# Notes on a minibinder against a Mycobacterium acyl-CoA dehydrogenase domain

The target is an acyl-CoA dehydrogenase, N-terminal domain protein, from Mycobacterium; the sequence shown may be one domain of it.

Target: MNLELSDEQLALRDTVRRFVAEKASIAGHVRPLLDDPTGVTSEVWQGLADLGTTGLLVPQHYGGAGMTMVEAGIVLEELGAALYPGPWLSSAVAATRALIRFGVDAAAFLPGIAEGTTIATVGL

Starting binder: SREQRLINIGANVAFRQLFRERPELVDDLEEVRAEYGRDGDVEWVDVTFELPSETVSYRVEIDLDS

This is the structural model for those sequences.
Amino acid sequence: MNLELSDEQLALRDTVRRFVAEKASIAGHVRPLLDDPTGVTSEVWQGLADLGTTGLLVPQHYGGAGMTMVEAGIVLEELGAALYPGPWLSSAVAATRALIRFGVDAAAFLPGIAEGTTIATVGL
Amino acid sequence: SREQRLINIGANVAFRQLFRERPELVDDLEEVRAEYGRDGDVEWVDVTFELPSETVSYRVEIDLDS
């Protein structure tokens, strides 16, 4: 069984890893954000969106990357290791999958989820 | 809020573990629930993944100093 990541998948991992190290480190981002009511979450969130991660699973015709849960796992590996405190899993994975599955309002929400301007939550 | 931010951390760590341990289940995932807990200086998040035929749960202890 071949478990190697493709070049595209490795590039995704390395890009997210670099972004997290520079902008979302535990010491520089996570700890200050937990105690700061104003937070810096919007800057890091928009950075994750600009990398394509908030729209990772969003179909391309709604402005997303149209990728799969494999790529979501790659992103989660980096965000989990960094103890990222934002709602990426809830919005980019859970809410996105529900909107795709049930279809109602997908055109209303998925483009904004992909762009990073809409944060949707389900179950969290 | 601090509690919501910790819930997000716990959910991400738990999903990372689900993906590592049971990658075959992630495409079937229907719902994620998380609950913050605290006892003195010990904090945790209990995360529950609902799937069509089973439920998988993790307790993620919060330790920002490691």
């Amino acid at each position: 069984m071949n478990l190697e990541l493709s070049d595209e998948q490795l590039a995704l991992r390395d890009t997210v890893r670099r972004f997290v190290a520079e902008k979302a480190s535990i010491a520089g981002h996570v700890r200050p954000l937990l105690d700061d009511p104003t937070g810096v979450t919007s800057e890091v969130w928009q950075g994750l969106a600009d990398l394509g991660t908030t729209g990772l699973l969003v179909p391309q015709h709604y402005g997303g990357a149209g990728m799969t849960m494999v790529e979501a796992g790659i992103v989660l590996e980096e965000l989990g290791a960094a103890l990222y405190p934002g709602p990426w899993l809830s919005s980019a994975v859970a809410a996105t999958r529900a909107l795709i599955r049930f279809g109602v309002d997908a055109a209303a929400f998925l483009p904004g989820i992909a762009e990073g301007t809409t944060i949707a939550t389900v179950g969290l | 809020s601090r509690e919501q931010r910790l819930i997000n951390i716990g959910a991400n760590v738990a999903f990372r573990q689900l993906f590592r341990e049971r990658p075959e289940l992630v495409d079937d995932l229907e719902e994620v629930r998380a609950e913050y807990g605290r006892d003195g200086d010990v904090e945790w998040v209990d995360v529950t993944f609902e799937l069509p035929s089973e439920t998988v749960s993790y307790r993620v202890e919060i330790d920002l100093d490691s």

The structures and binding outcomes below are all computed, not measured, and however plausible they look, they remain predictions.

## The first helix and the C-terminal tail

The first variant combines three edits to the starting design: R5→E, R20→E and L64→A. Together they are predicted to weaken binding, so the starting design remains the parent. In the parent, binder R5 sits early in helix 1, where its side chain hydrogen-bonds to the backbone of target L33 and D36 and lies against L33, L34 and P85. Further along the helix, R20 forms a salt bridge with target E77. L64, in the C-terminal tail, covers V30, L34 and L83. The variant is not placed reliably, so its new contacts cannot be read. A likely factor is charge, since E20 would put a negative side chain near the negative E77, but the edits are not separated.

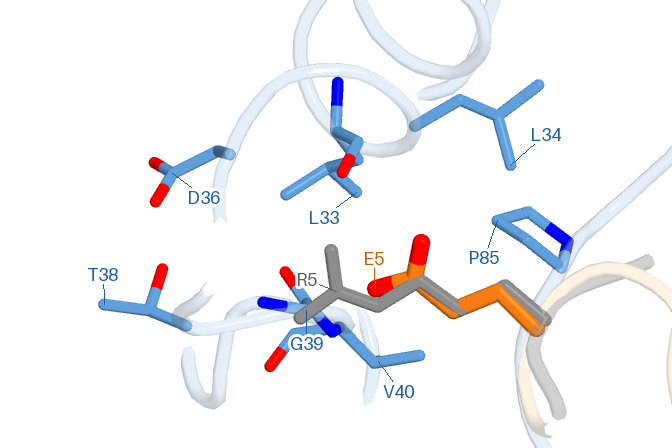
Close-up of R5→E, with the old side chain gray, the new one orange and target residues including L33, L34, D36 and P85 blue. Dashes in these pictures mark polar contacts in a single prediction; some don't hold up in repeat predictions, and the text doesn't count them.

R16→W is a single edit in the middle of helix 1. The variant is expected to be a weaker binder than the parent, which is kept. R16 lies along target E77, G80 and A81 and makes a salt bridge with E77. Tryptophan is large and aromatic but carries no charge, so the loss of that salt bridge probably contributes. The model gives no dependable placement for W16.

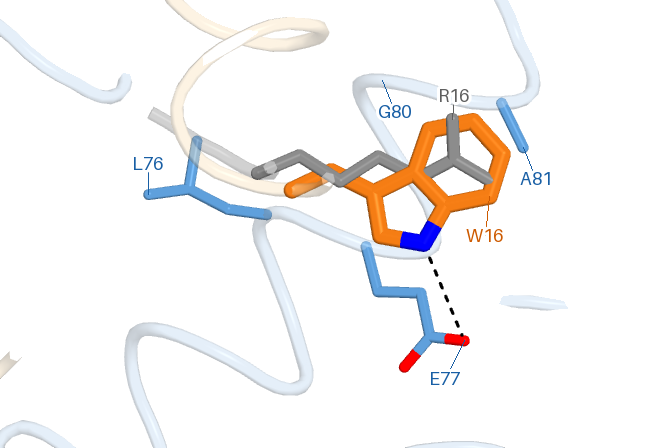
Close-up of R16→W, with target residues L76, E77, G80 and A81.

## Helix 1 and the neighboring strand

Another variant of the same parent carries F15→L, R33→E and S66→M. Predicted affinity is essentially unchanged, and the edits are not carried forward. Parent F15 contacts target M69, L76 and L89; L15 gives up M69 but keeps the two leucines. R33, on strand 1, only grazes G123 and L124, and E33 does the same. S66, at the chain's end, has a marginal contact with R31 that M66 loses. Leucine is still nonpolar, which may be why the smaller side chain is tolerated at 15.

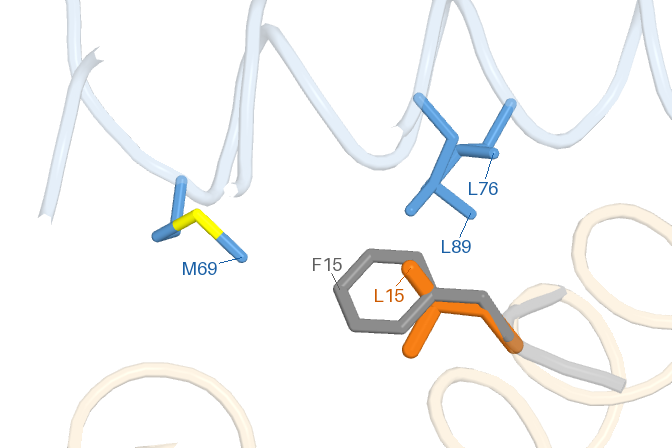
Close-up of F15→L, with target residues M69, L76 and L89.

I9→G strips the side chain from a helix 1 position facing the target's 83–85 loop. This edit is predicted to impair binding, and the parent stands. I9 rests against target L83 and P85, both nonpolar. Glycine has no side chain to cover them, which plausibly accounts for the loss, although the variant's own pose is uncertain.

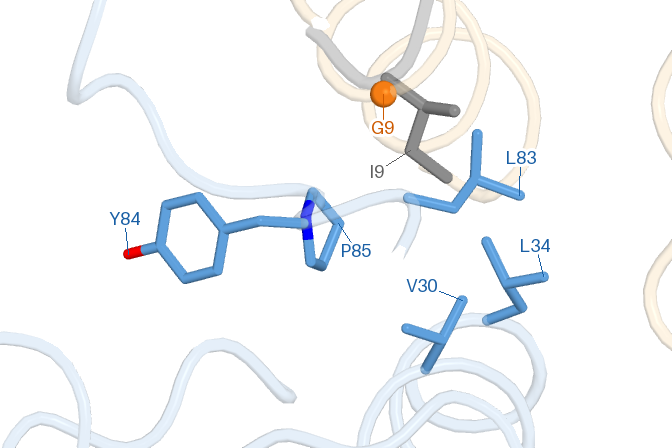
Close-up of I9→G, with target residues V30, L34, L83, Y84 and P85.

N8→V, V26→L and R33→F are made together on that parent. The combination is predicted to weaken binding greatly and is set aside. N8 is a polar contact on helix 1: its side chain hydrogen-bonds to the backbone of target P85 and touches P85 and G86. V26, in the loop after the helix, meets M69, while R33 has only slight contact with G123 and L124. Valine cannot replace the hydrogen bond from asparagine's side chain, a probable part of the cost. With no trustworthy pose, the shares of the other two edits stay unknown.

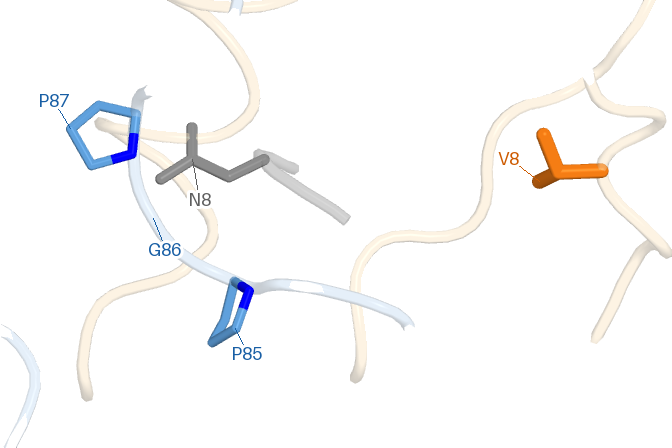
Close-up of N8→V, the variant laid onto the earlier design's pose, with target residues P85, G86 and P87.

## The tail and the L76–L89 surface

L64→I exchanges one branched nonpolar residue for another in the C-terminal tail. It is predicted to leave binding about where it was, and the parent keeps leucine. L64 touches target V30, L34 and L83, and its backbone hydrogen-bonds to R31. I64 retains the backbone bond and the contact with L34 but loses steady contact with V30 and L83. The similar size and polarity of the two side chains may explain the small effect.

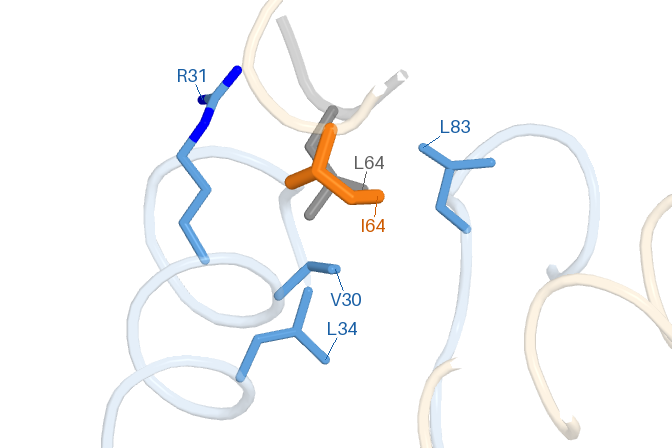
Close-up of L64→I, with target residues V30, R31, L34 and L83.

N12→Q, F15→L and L29→F come as a set. The variant is predicted to strengthen binding, and all three edits enter the new parent. N12, on helix 1, touched target L76 and hydrogen-bonded through its side chain to the backbone of Y84. Q12 keeps both and adds L89, through side-chain contact and a hydrogen bond to its backbone. L15 again meets L76 and L89 without M69. In the loop, L29 had only a backbone hydrogen bond to R97; F29 keeps it and adds contact with M69 and V93. Glutamine's longer polar side chain and phenylalanine's larger nonpolar one may both help, but no variant separates them.

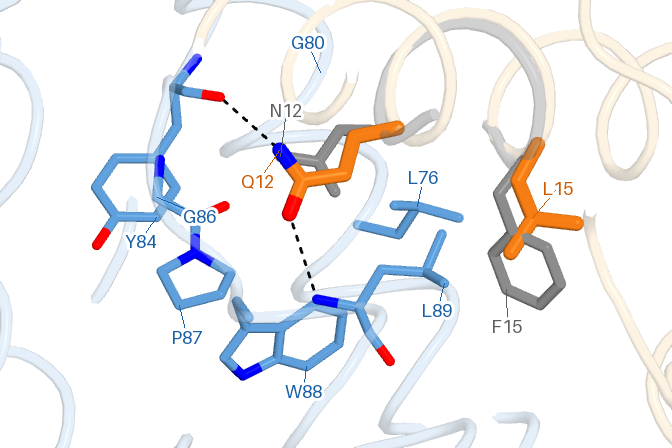
Close-up of N12→Q and F15→L, with target residues including L76, Y84, G86 and L89.

## The helix start and the loop near R97

On the new parent, R5→N, N8→E and A34→V are combined. Predicted affinity decreases sharply, and none of the edits is kept. R5 and N8 still hold their places at the start of the helix: R5 at L33, L34 and D36, N8 at P85 and G86. A34, on strand 1, lies only at the edge of L124. N5 is shorter than arginine and still polar, so it is poorly suited to covering the target's leucines, which may contribute. The variant has no reliable pose, and the three effects cannot be divided.

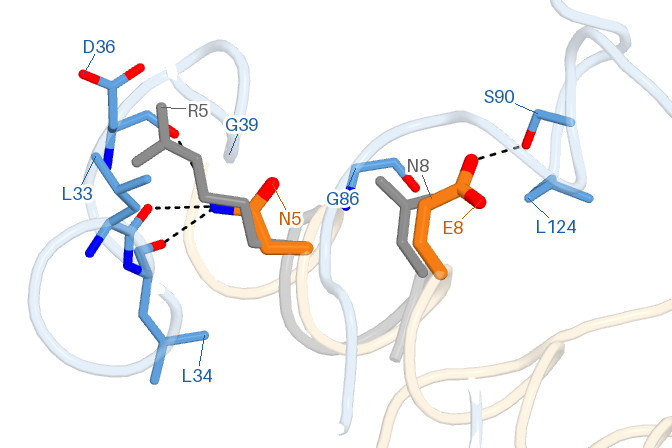
Close-up of R5→N and N8→E, with target residues including L33, L34, D36 and G86.

E30→L alters a loop position beside F29. Alone, it is predicted to improve binding, and L30 joins the parent. E30 had no lasting contact with the target, and L30 only skims R97. Nearby, F29 moves from M69 and V93 to R97 and R101, while the backbone of D28 gains a hydrogen bond to R97. These shifts accompany the gain, but the contacts do not clearly explain it.

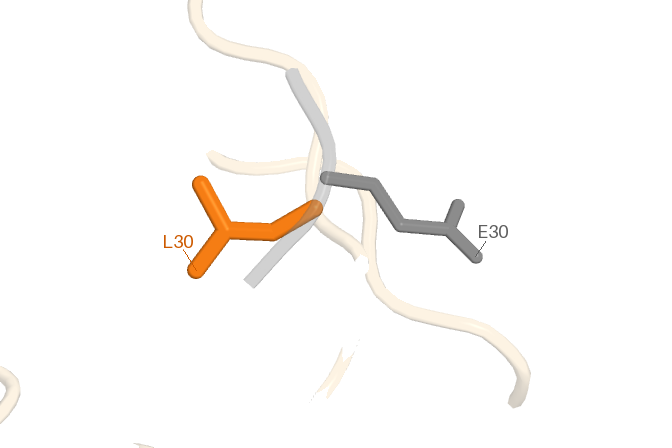
Close-up of E30→L, where no target residue is close enough to be drawn.

## Around L33, L34 and G39

L6→F enlarges a nonpolar side chain on helix 1. Binding is predicted to stay nearly the same, so L6 remains in the parent. Both leucine and phenylalanine sit against target L34. Since each is nonpolar, it is reasonable that either is accepted here.

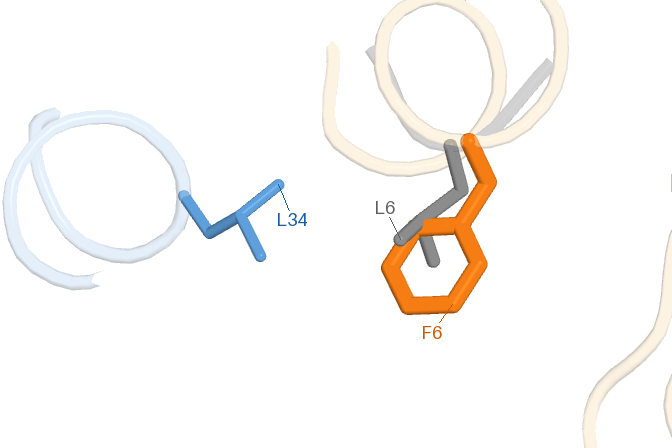
Close-up of L6→F, with target residue L34.

R5→K, F19→Y and R20→F are tested together. They are predicted to diminish binding, and the parent is unchanged. R5 now hydrogen-bonds to the backbone of target L33, D36 and G39; K5 keeps the first two bonds and touches L33, L34, G39, V40 and P85. Y19 holds the contacts of F19 with M69 and L76, and adds G73 plus hydrogen bonds to the backbone of M69 and G73. F20, in contrast, has no steady contact where R20 had its salt bridge with E77. That lost charge pairing is a plausible cause, though the edits were not tested apart.

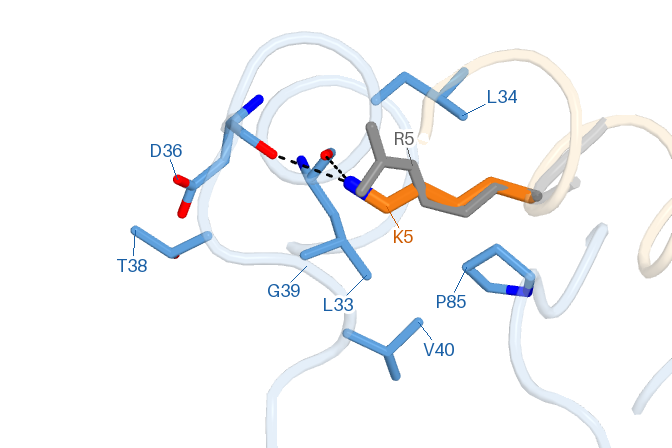
Close-up of R5→K, with target residues including L33, L34, D36, G39 and P85.

R5→L replaces the same arginine with a nonpolar side chain. This single edit is predicted to boost binding strongly, and L5 enters the parent. The arginine's hydrogen bonds to the backbone of L33, D36 and G39 disappear. In their place, L5 lies against L33, L34, P37 and P85, all nonpolar residues of the target. That match in polarity probably outweighs the lost hydrogen bonds. Elsewhere, the side chains of R2 and Q12 gain hydrogen bonds to the backbone of L34 and G86, respectively.

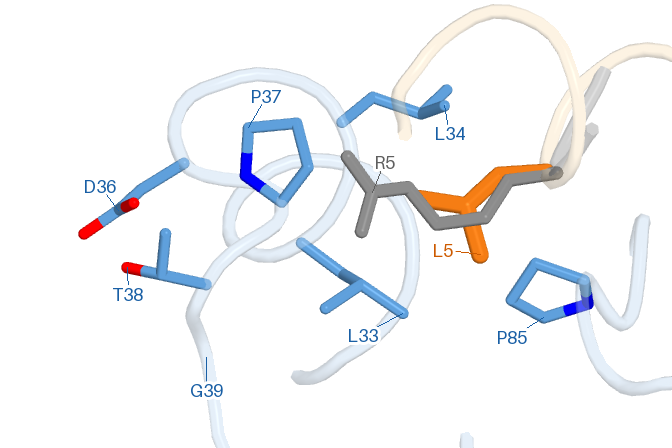
Close-up of R5→L, with target residues including L33, L34, P37 and P85.

## The tail, helix center and first strand

L64→I is repeated in the updated parent. Again predicted affinity hardly moves, and leucine stays. Both side chains contact target R31 and L34, but I64 lacks the backbone hydrogen bond to R31. As before, the close likeness of the two residues may explain the result.

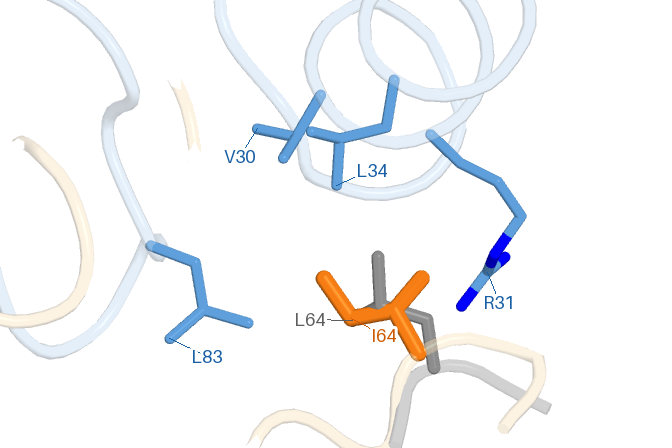
Close-up of L64→I in the updated parent, with target residues V30, R31, L34 and L83.

L64→W places a much larger aromatic residue at that tail position. The variant is expected to be a weaker binder, so the parent holds. W64 retains the backbone bond to R31 and the contacts with R31 and L34, and even adds V30. Meanwhile F29 loses R97 and A98, and the backbone of D28 loses its bond to R97. Tryptophan's bulk may disturb the fit, since the local contacts alone do not account for the loss.

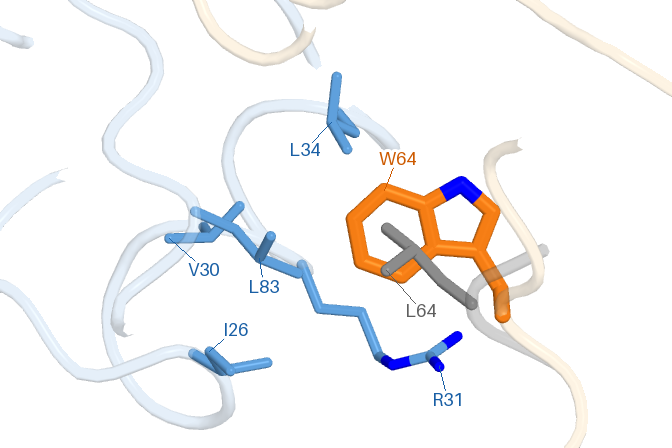
Close-up of L64→W, with target residues I26, V30, R31, L34 and L83.

V13→Y adds size and a hydroxyl group in the middle of helix 1. It is predicted to weaken binding, and V13 is retained. Both residues make only slight contact with target G80 and L83, so tyrosine gains nothing steady there. F29 again loses R97 and A98. The larger side chain may be hard to fit beside the helix, but the contacts leave this open.

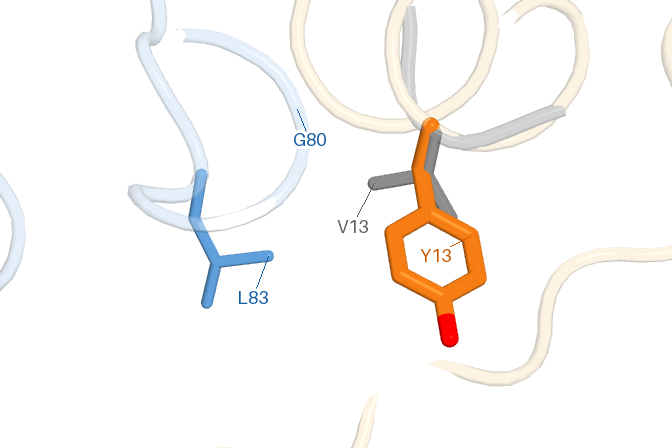
Close-up of V13→Y, with target residues G80 and L83.

V32→L lengthens a nonpolar side chain on strand 1. Predicted affinity decreases, and the parent keeps valine. V32 and L32 both touch target L89 and L124, so the direct contacts do not explain the result. Elsewhere, A11 loses L124 and Q12 loses its hydrogen bond to the backbone of G86.

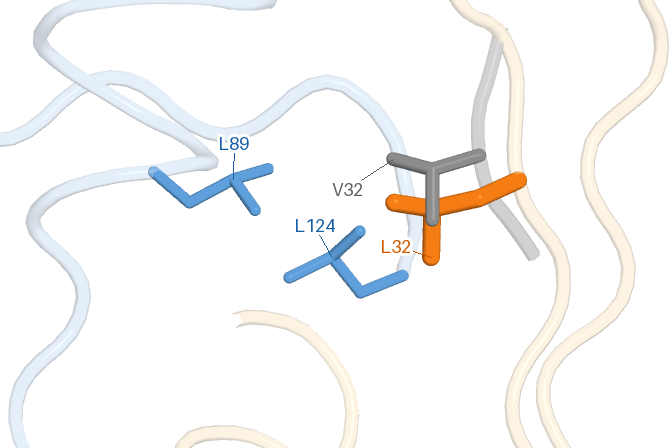
Close-up of V32→L, with target residues L89 and L124.

L6→Q, I7→F and D28→N are introduced together. The set is predicted to impair binding and is not adopted. L6 rests on target L34, which Q6 meets only lightly. I7 has a faint contact with L124, and F7 swaps it for an equally faint one with S90. In the loop, the D28 backbone bond to R97 is gone in N28. Polar glutamine is a poor match for L34, a possible contributor, but the set does not isolate it.

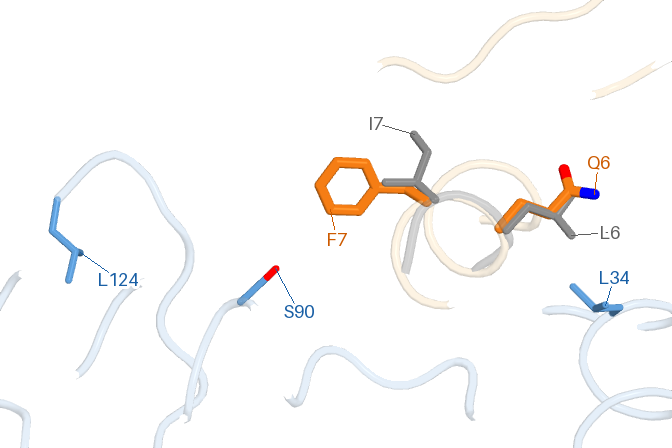
Close-up of L6→Q and I7→F, with target residues L34, S90 and L124.

## The complete complex

The best design overall is the parent carrying R5→L, N12→Q, F15→L, L29→F and E30→L. It is predicted to bind far more strongly than the starting design.

Final binder: SREQLLINIGAQVALRQLFRERPELVDDFLEVRAEYGRDGDVEWVDVTFELPSETVSYRVEIDLDS

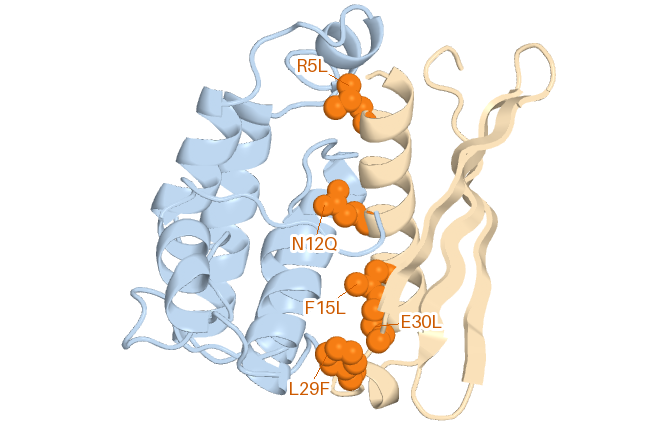
The whole final complex, with the target pale blue, the binder pale orange and the side chains that differ from the start shown as orange spheres.

## What this target wants from a binder

The predictions favor a helix with a nonpolar face and a few well-placed polar groups. Position 5 gives the clearest lesson: leucine suits the surface of L33, L34, P37 and P85, whereas glutamate, asparagine and lysine appeared only in combinations predicted to be weaker. Position 9 needs a nonpolar side chain against L83 and P85, and glycine is best avoided. Position 6 accepts leucine or phenylalanine against L34; glutamine is doubtful.

Arginine is favored at 16, facing E77. It also looks sensible at 20, though the edits there were never isolated. Asparagine at 8 is worth keeping for its hydrogen bond to the backbone of P85, with the same caution. Glutamine at 12, leucine at 15 and phenylalanine at 29 belong to a combination predicted to be stronger, so their separate values are unknown. Leucine at 30 is favored on its own, for reasons the contacts leave unclear.

Extra bulk needs care. Tyrosine at 13, leucine at 32 and tryptophan at 64 are each predicted to weaken binding, while leucine and isoleucine at 64 appear interchangeable. For this target, the predictions favor matching nonpolar side chains to its leucines and prolines, keeping positive charge opposite E77, and not assuming that a larger side chain will bind better.